Fitting a helical minibinder to a bacterial effector binding domain

How does a small protein hold on to a surface that is both greasy and charged? Our target, a bacterial transcription activator effector binding domain-containing protein, presents aromatic rings on a helix and its neighboring loops, with acidic and basic side chains close by. A binder has to cover the rings while leaving the charged groups either water or a suitable partner.

The target sequence is: MRDVFSEISLTTVEKFKFARYVIISPNPEDDVMGYMERWAKNSGLLHYPGYTPRMIGWDFPFVSEEQKEQYGLRGYVAAYIIPEEFEPACGGAELGYQETDHYAKITVTDPFSNPFEKITGAYGKIYEFAKERHIIARSYKDRICMEEVFIKDGVTYMDVYVPVDNG

The starting binder, 85 residues long, is: SEAEDENFEHMMNKILNMLRYMIYSTGSSNEEVLDYLVKQVLMMKPLFGEPKYFKELMDKIYKVLKAAGREDVFEELKKKVKEAQ

Predicted complex (target, then binder):
């Protein structure tokens, strides 16, 4: 049986430029990932020399209780990590930077074959690790958790990054 | 602490988002929803041990379940969480 969760590592992710979009809808993950895939094609990103596409995502936290309870809405952000020199050929994504930060990282194998348990479980494992190690995990409003789906050798993975401070 | 409150809110919202997805997007059965919720509540208790966290998590789960017409799932959840203590 393949291990679902990697060991947890502490890592630094250096400052990066991104192009992102937010969708608030009943199914925002599919909606915004689809939107950003189309944007990547139209912007010229997929033809930038030497670029290997990297998309990250996270829950958009600014969805009101009214939107959630009365309208069934949720929010998700999808972003491509893009080269510093890349200039999109079209609009439709917000350009910005994520400053260098420190994370606890766990890798989930085949995350969509039981996503309700696996993805939520990944965060639980990181918080348990932080508690055991007396590391302060911070999912503060301006320090996002990042979810990165990728395929390696035909297998789907998700890296989950949770910001941490060294106590 | 502020960090603990923010981490709790983030985790609670992730659980609630998955619950809404199970109900409204996949139409998961009461049994599937109950199993998921029991696992999540029992995972959360040792991570966020102050009574206010358990109360808020259960209150928010109740609101989602009531809105979806699944109050019987919430009653079963209370029983199973109590039995596991």
């Amino acid at each position: 049986m393949r291990d679902v969760f990697s060991e947890i590592s502490l890592t630094t992710v250096e400052k990066f430029k991104f192009a992102r979009y937010v969708i608030i809808s009943p199914n925002p993950e599919d909606d915004v990932m689809g939107y950003m895939e189309r944007w990547a094609k139209n912007s010229g990103l997929l033809h930038y020399p030497g670029y290997t596409p990297r998309m990250i995502g996270w829950d958009f936290p600014f969805v009101s209780e009214e939107q959630k309870e009365q309208y069934g809405l949720r929010g998700y952000v999808a972003a491509y990590i893009i080269p510093e020199e890349f200039e999109p050929a079209c609009g439709g994504a917000e350009l910005g930077y994520q400053e260098t930060d420190h994370y606890a990282k766990i890798t989930v194998t085949d995350p969509f074959s039981n996503p309700f348990e696996k993805i939520t479980g990944a965060y639980g494992k990181i918080y348990e690790f932080a508690k055991e190690r007396h590391i302060i995990a911070r999912s503060y409003k301006d320090r996002i958790c990042m979810e990165e789906v990728f395929i390696k050798d035909g297998v789907t993975y998700m890296d989950v990054y949770v910001p941490v401070d060294n106590g | 602490s502020e960090a603990e409150d923010e981490n709790f809110e983030h985790m609670m919202n992730k659980i609630l988002n998955m619950l809404r997805y199970m109900i409204y997007s996949t139409g998961s059965s009461n049994e599937e929803v109950l199993d998921y919720l029991v696992k999540q509540v029992l995972m959360m208790k040792p991570l966020f041990g102050e009574p206010k966290y358990f109360k808020e998590l259960m209150d928010k789960i109740y609101k989602v379940l009531k809105a979806a017409g699944r109050e019987d799932v919430f009653e079963e959840l209370k029983k199973k969480v109590k039995e596991a203590q």

All structures and binding effects here come from modelling, and none has been tested by experiment.

At the outset, the binder's first helix runs past the target's Phe116, Tyr123 and Tyr127, its second helix adds contacts alongside, and its third makes no steady contact. Every mutation is in the binder, and each candidate is compared with the working design, the best one so far.

We begin with Asn7Tyr, in the first helix, which is predicted to be neutral. The asparagine hydrogen-bonds to the target's loop at Ala137 and Ser139. Tyrosine instead bonds to the backbone of target Tyr123 and Tyr127 and reaches Tyr140 and Val162, while the binder's His10 loses its bond to target Tyr127. Gains and losses seem to cancel, and Asn7 stays.

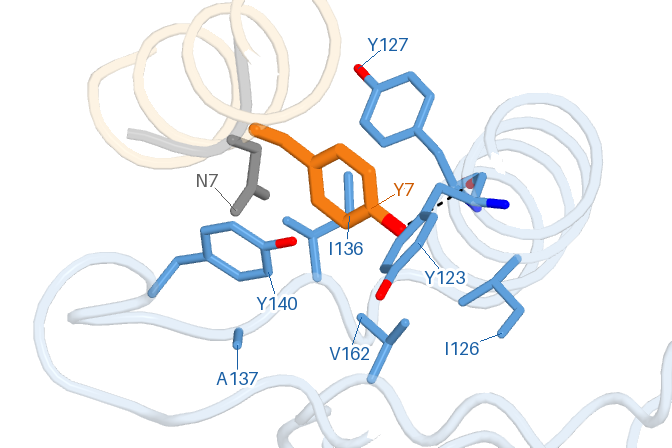
Asn7Tyr, with the old side chain in gray, the new one in orange and target residues, including Tyr123, Tyr127 and Tyr140, in blue. Only one of the repeated predictions is pictured each time, with dashes for its possible hydrogen bonds; some don't hold up in repeat predictions, and the text doesn't count them.

With Lys14Asn, predicted binding is much weaker. The lysine, on the first helix, lies against target Tyr123 and forms salt bridges with Asp59 and Glu147 on the target's strands. The variant cannot be placed reliably on the target, plausibly because a short, neutral amide cannot replace that charge pairing.

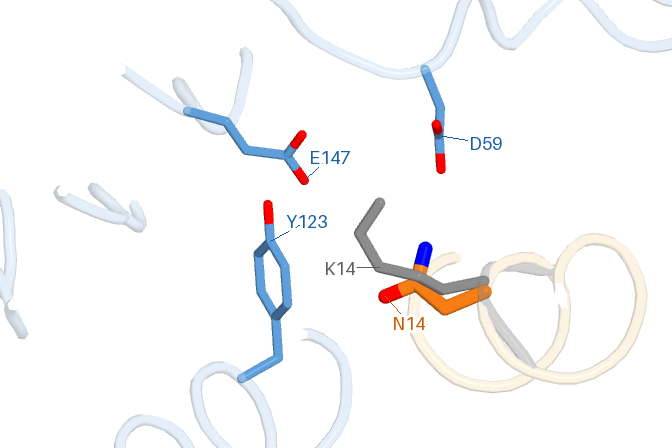
Lys14Asn, laid onto the earlier design's pose, with target Asp59, Tyr123 and Glu147.

Met11Leu, also in the first helix, sends computed binding sharply up. Methionine touches the target's Tyr123 and Tyr127, whereas leucine sits against Thr120 and Tyr127. The binder's Ile15 and Met43 now meet Thr120 as well, suggesting that the compact, branched side chain lets both binder helices settle against the target helix. This becomes the working design.

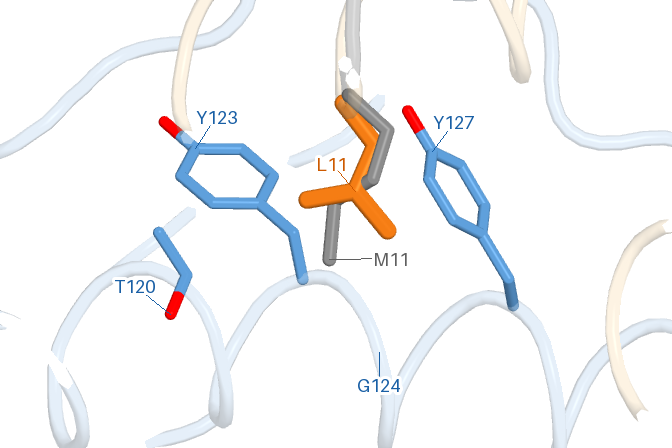
Met11Leu beside target Thr120, Tyr123, Gly124 and Tyr127.

The next candidate, Lys14Arg, scores below the working design. Arginine keeps the salt bridges to target Asp59 and Glu147 and the contact with Tyr123, but lacks lysine's close packing against Asp59 and Thr120. Charge alone is apparently not enough, and the broad guanidinium group may fit less well than a slim amine.

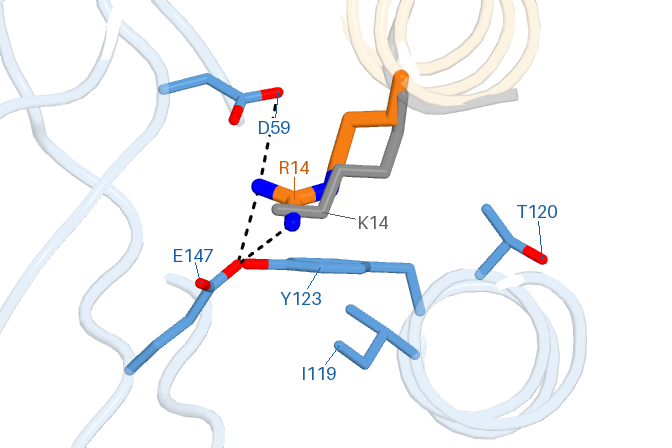
Lys14Arg among target Asp59, Thr120, Tyr123 and Glu147.

Combining His10Asn, Leu11Glu, Arg20Ala and Lys60Tyr is predicted to be strongly deleterious, and no dependable bound structure emerges. In the working design, His10 touches target Tyr123, Ser139 and Cys145 and bonds to Tyr127, Arg20 lies against target Lys68 and Arg74, and Lys60 has no lasting partner. Putting a carboxylate in Leu11's snug place by target Thr120 and Tyr127 looks costly, but we cannot separate these mutations.

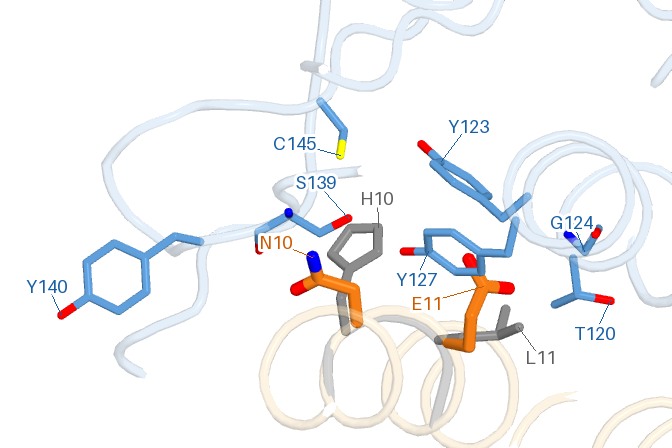
His10Asn and Leu11Glu, laid onto the earlier design's pose, near target Thr120, Tyr123, Tyr127 and Ser139.

On the third helix, Lys60Arg makes predicted binding stronger. Where lysine had no steady contact, arginine forms a salt bridge with target Glu65. Its extra reach presumably earns more than it costs to approach the target's positive Lys68. We carry Arg60 forward.

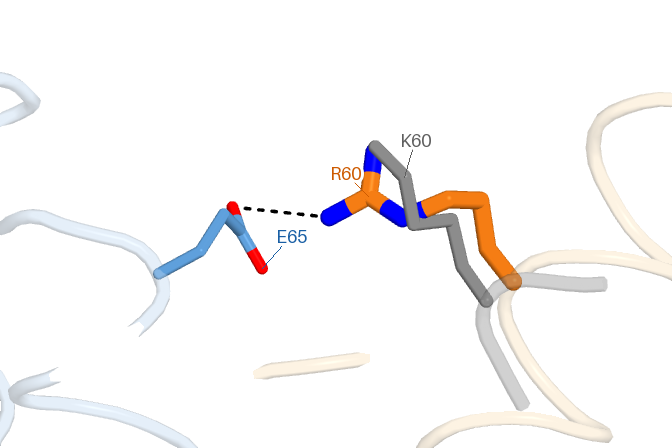
Lys60Arg and target Glu65.

With Gln40Met, in the second helix, the modelled interface deteriorates. Glutamine hydrogen-bonds to target Thr120, while methionine only rests against Thr120 and Glu117. The binder's Met43 also loses target Thr120, and His10 loses target Cys145. A polar partner seems to suit the threonine's hydroxyl better, so Gln40 stays.

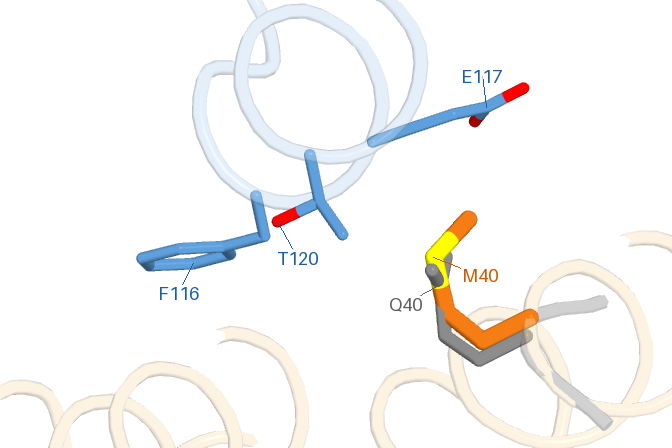
Gln40Met with target Phe116, Glu117 and Thr120.

A candidate carrying Asn7Gln, Asn17Arg, Ser25Ile and Tyr36Phe scores far below the working design. Gln7 bonds to target Tyr140 but gives up the bonds to Ala137 and Ser139. Arg17 gains a salt bridge to target Glu29, at the price of crowding the like-charged Arg74. Ile25 loses serine's bond to the backbone of target Pro26, and Phe36 remains on target Phe116. Lost hydrogen bonds and repulsion could both contribute, but no single mutation can be blamed.

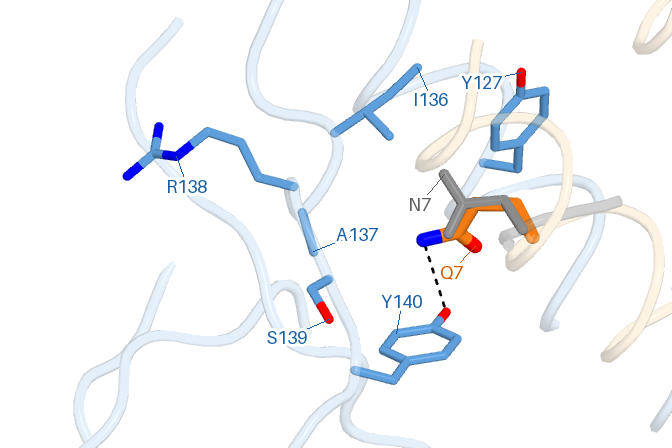
Asn7Gln beside target Tyr127 and the loop from Ile136 to Tyr140.

Computed binding drops steeply with Lys14Leu. Leucine still touches target Tyr123, but offers Asp59 and Glu147 no countercharge. The binder's Leu11 and Met43 also come away from target Thr120. As with asparagine here, the likeliest cause is that the target's carboxylates are left unpaired.

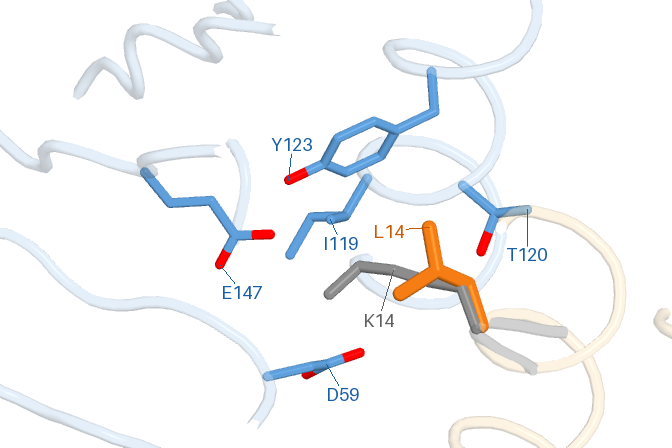
Lys14Leu with target Asp59, Tyr123 and Glu147.

For Leu47Phe, in the second helix, predicted binding is far weaker. Leucine nestles against target Gly124, Tyr127 and Glu128, whereas phenylalanine keeps only Tyr127. The binder's Asn7 and Leu11 lose contacts too. Glycine leaves a shallow hollow on a helix, and the rigid ring may be too large for it, disturbing the fit nearby.

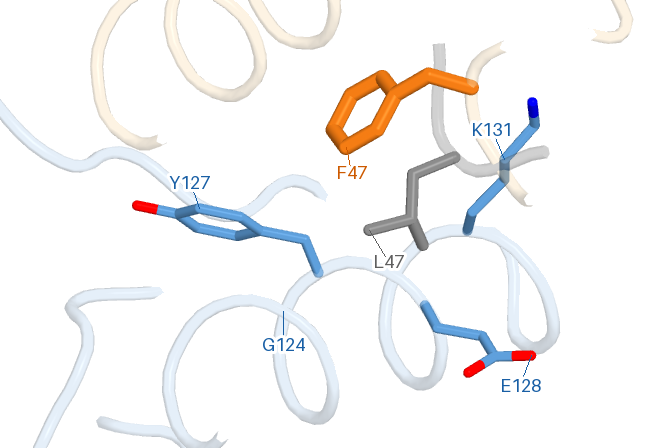
Leu47Phe against target Gly124, Tyr127, Glu128 and Lys131.

When Ala3Pro, Thr26Val, Tyr36Phe and Lys63Arg go in together, the modelled interface improves. Pro3, near the start of the first helix where proline is readily tolerated, adds target Ile136 to alanine's contact with Arg138. Val26 reaches target Phe116, which threonine did not, and Phe36 stays against that same ring. Arg63 gives the third helix a new salt bridge, to target Glu69. The credit belongs to the group, and all four mutations enter the working design.

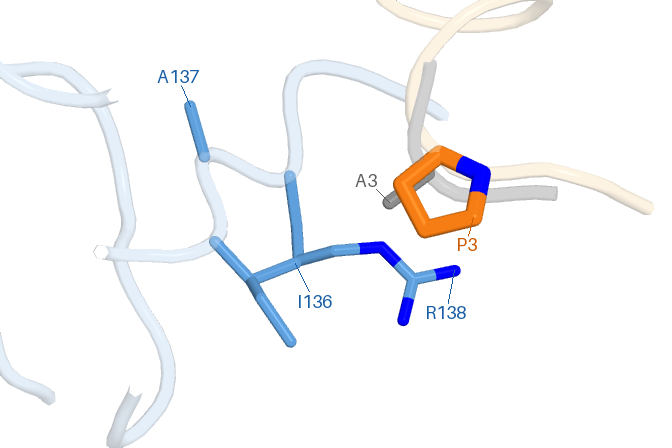
Ala3Pro next to target Ile136, Ala137 and Arg138.

Glu6Asp leaves computed binding essentially unchanged. This first-helix glutamate forms a salt bridge with target Arg138 and a hydrogen bond with Tyr140, while the shorter aspartate merely touches Tyr140. Those polar links may be worth little at the edge of the interface, where water competes for them. We keep Glu6.

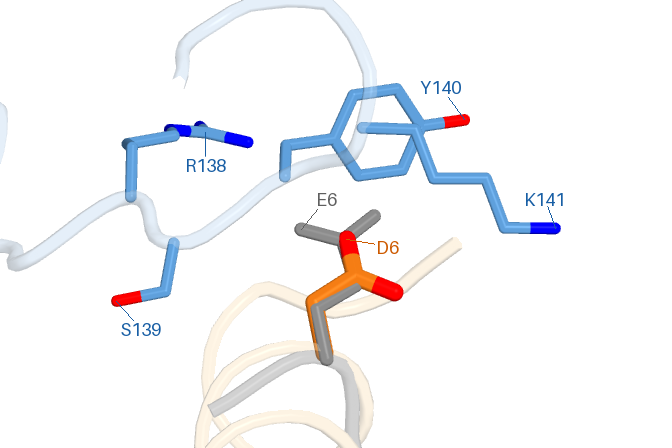
Glu6Asp with target Arg138, Ser139, Tyr140 and Lys141.

Ser25Lys, late in the first helix, is predicted to be neutral. Both side chains only graze target Asn27, and although the binder's Glu6 loses its bond to target Tyr140, that seems to matter little. The mutation is not carried forward.

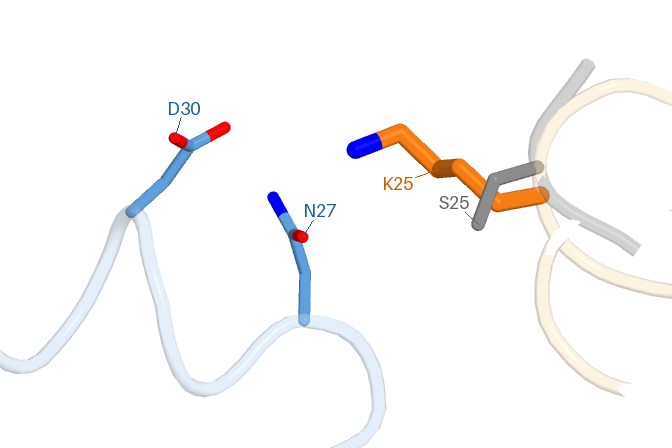
Ser25Lys near target Asn27 and Asp30.

Gln40Met returns, now on the updated working design, and computed binding goes down. Methionine again trades the hydrogen bond to target Thr120 for nonpolar contact with Thr120 and Glu117. This time the binder's Leu11 and Ile15 lose touch with that threonine. The same result in two backgrounds supports the idea that glutamine helps seat the binder here.

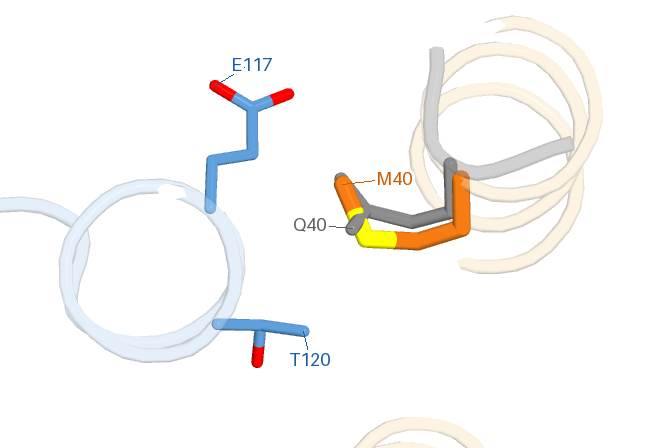
Gln40Met beside target Glu117 and Thr120.

Phe48His, in the loop after the second helix, weakens predicted binding. Phenylalanine rests on target Tyr127, but histidine finds no lasting contact, and the binder's Glu6 and Asn7 rearrange along the target's loop. The smaller, more polar ring probably makes a poorer cover for the tyrosine.

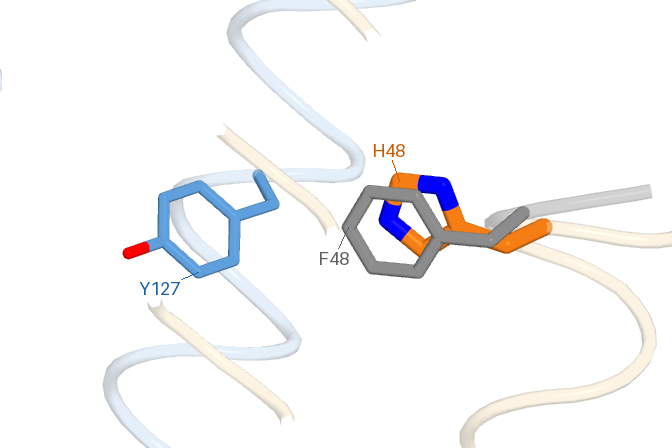
Phe48His and target Tyr127.

Together, Pro3Asp, Asn7Val, His10Phe and Lys14Tyr are predicted to be highly deleterious. Asp3 only skims the target loop that proline lay against. Val7 cannot make asparagine's bonds to target Ala137 and Ser139, and Phe10 cannot make histidine's bond to Tyr127. Tyr14 spreads over target Ile119, Thr120 and Tyr123 and even hydrogen-bonds to Glu147, but the salt bridges are gone. The added nonpolar contact apparently fails to repay the combined polar losses.

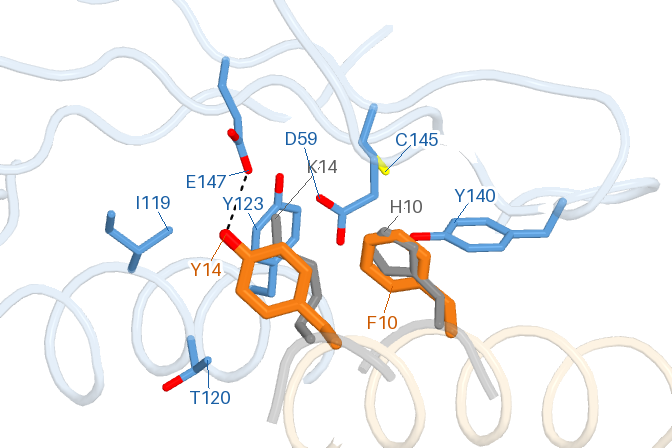
Lys14Tyr and His10Phe with target Asp59, Tyr123, Tyr140, Cys145 and Glu147.

With Lys14Tyr, Arg20Asp, Phe36Trp and Arg63Asn, the modelled interface deteriorates badly. Asp20 turns a like-charge encounter with target Lys68 into a salt bridge, and Trp36 adds a hydrogen bond to the backbone of target Phe116. Against that, Tyr14 forfeits the bridges to target Asp59 and Glu147, and Asn63 the bridge to Glu69. Losing Lys14 is a likely contributor, given its other replacements, though this candidate does not isolate it.

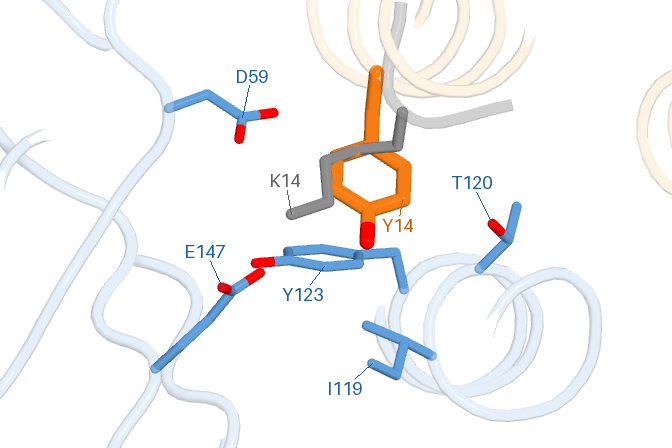
Lys14Tyr among target Asp59, Ile119, Thr120, Tyr123 and Glu147.

The best design overall therefore carries Ala3Pro, Met11Leu, Thr26Val, Tyr36Phe, Lys60Arg and Lys63Arg. Its interface is modelled with confidence, and its predicted binding is much stronger than that of the starting binder.

Its sequence is: SEPEDENFEHLMNKILNMLRYMIYSVGSSNEEVLDFLVKQVLMMKPLFGEPKYFKELMDRIYRVLKAAGREDVFEELKKKVKEAQ

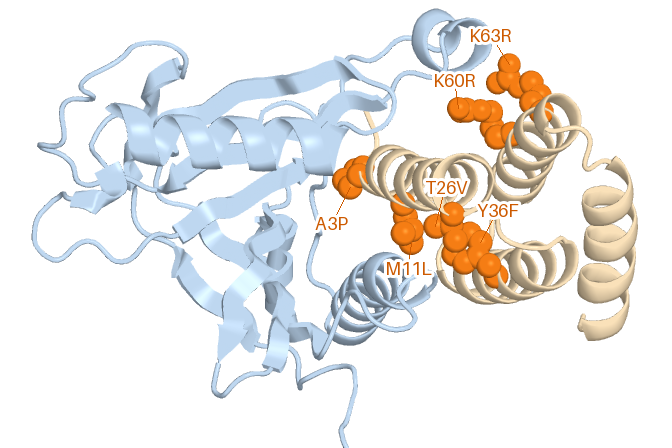
The whole final complex, with the target in pale blue, the binder in pale orange and the side chains that differ from the start as orange spheres.

So what does this target want? The predictions favor, above all, a lysine at binder position 14, paired with target Asp59 and Glu147. Around the target helix they favor well-fitted nonpolar side chains: leucine at 11 against Thr120 and Tyr127, leucine at 47 over Gly124, and phenylalanine at 48 on Tyr127. Among these, a glutamine at 40 supplies a hydrogen bond to target Thr120.

Further out, the predictions favor arginine at binder position 60 for target Glu65. They also favor, as a set, proline at 3, arginine at 63 for target Glu69, and valine at 26 and phenylalanine at 36, which join the binder's Met18, Tyr21 and Met22 around target Phe116. The binder's Asn7 and His10 provide hydrogen bonds, though tyrosine does about as well at 7, and positions 6 and 25 accept the substitutions tried singly.

What the predictions argue against is removing or reshaping the positive charge at binder position 14, putting an aromatic ring at 47, making 48 more polar, or exchanging the hydrogen bond at 40 for a greasy contact.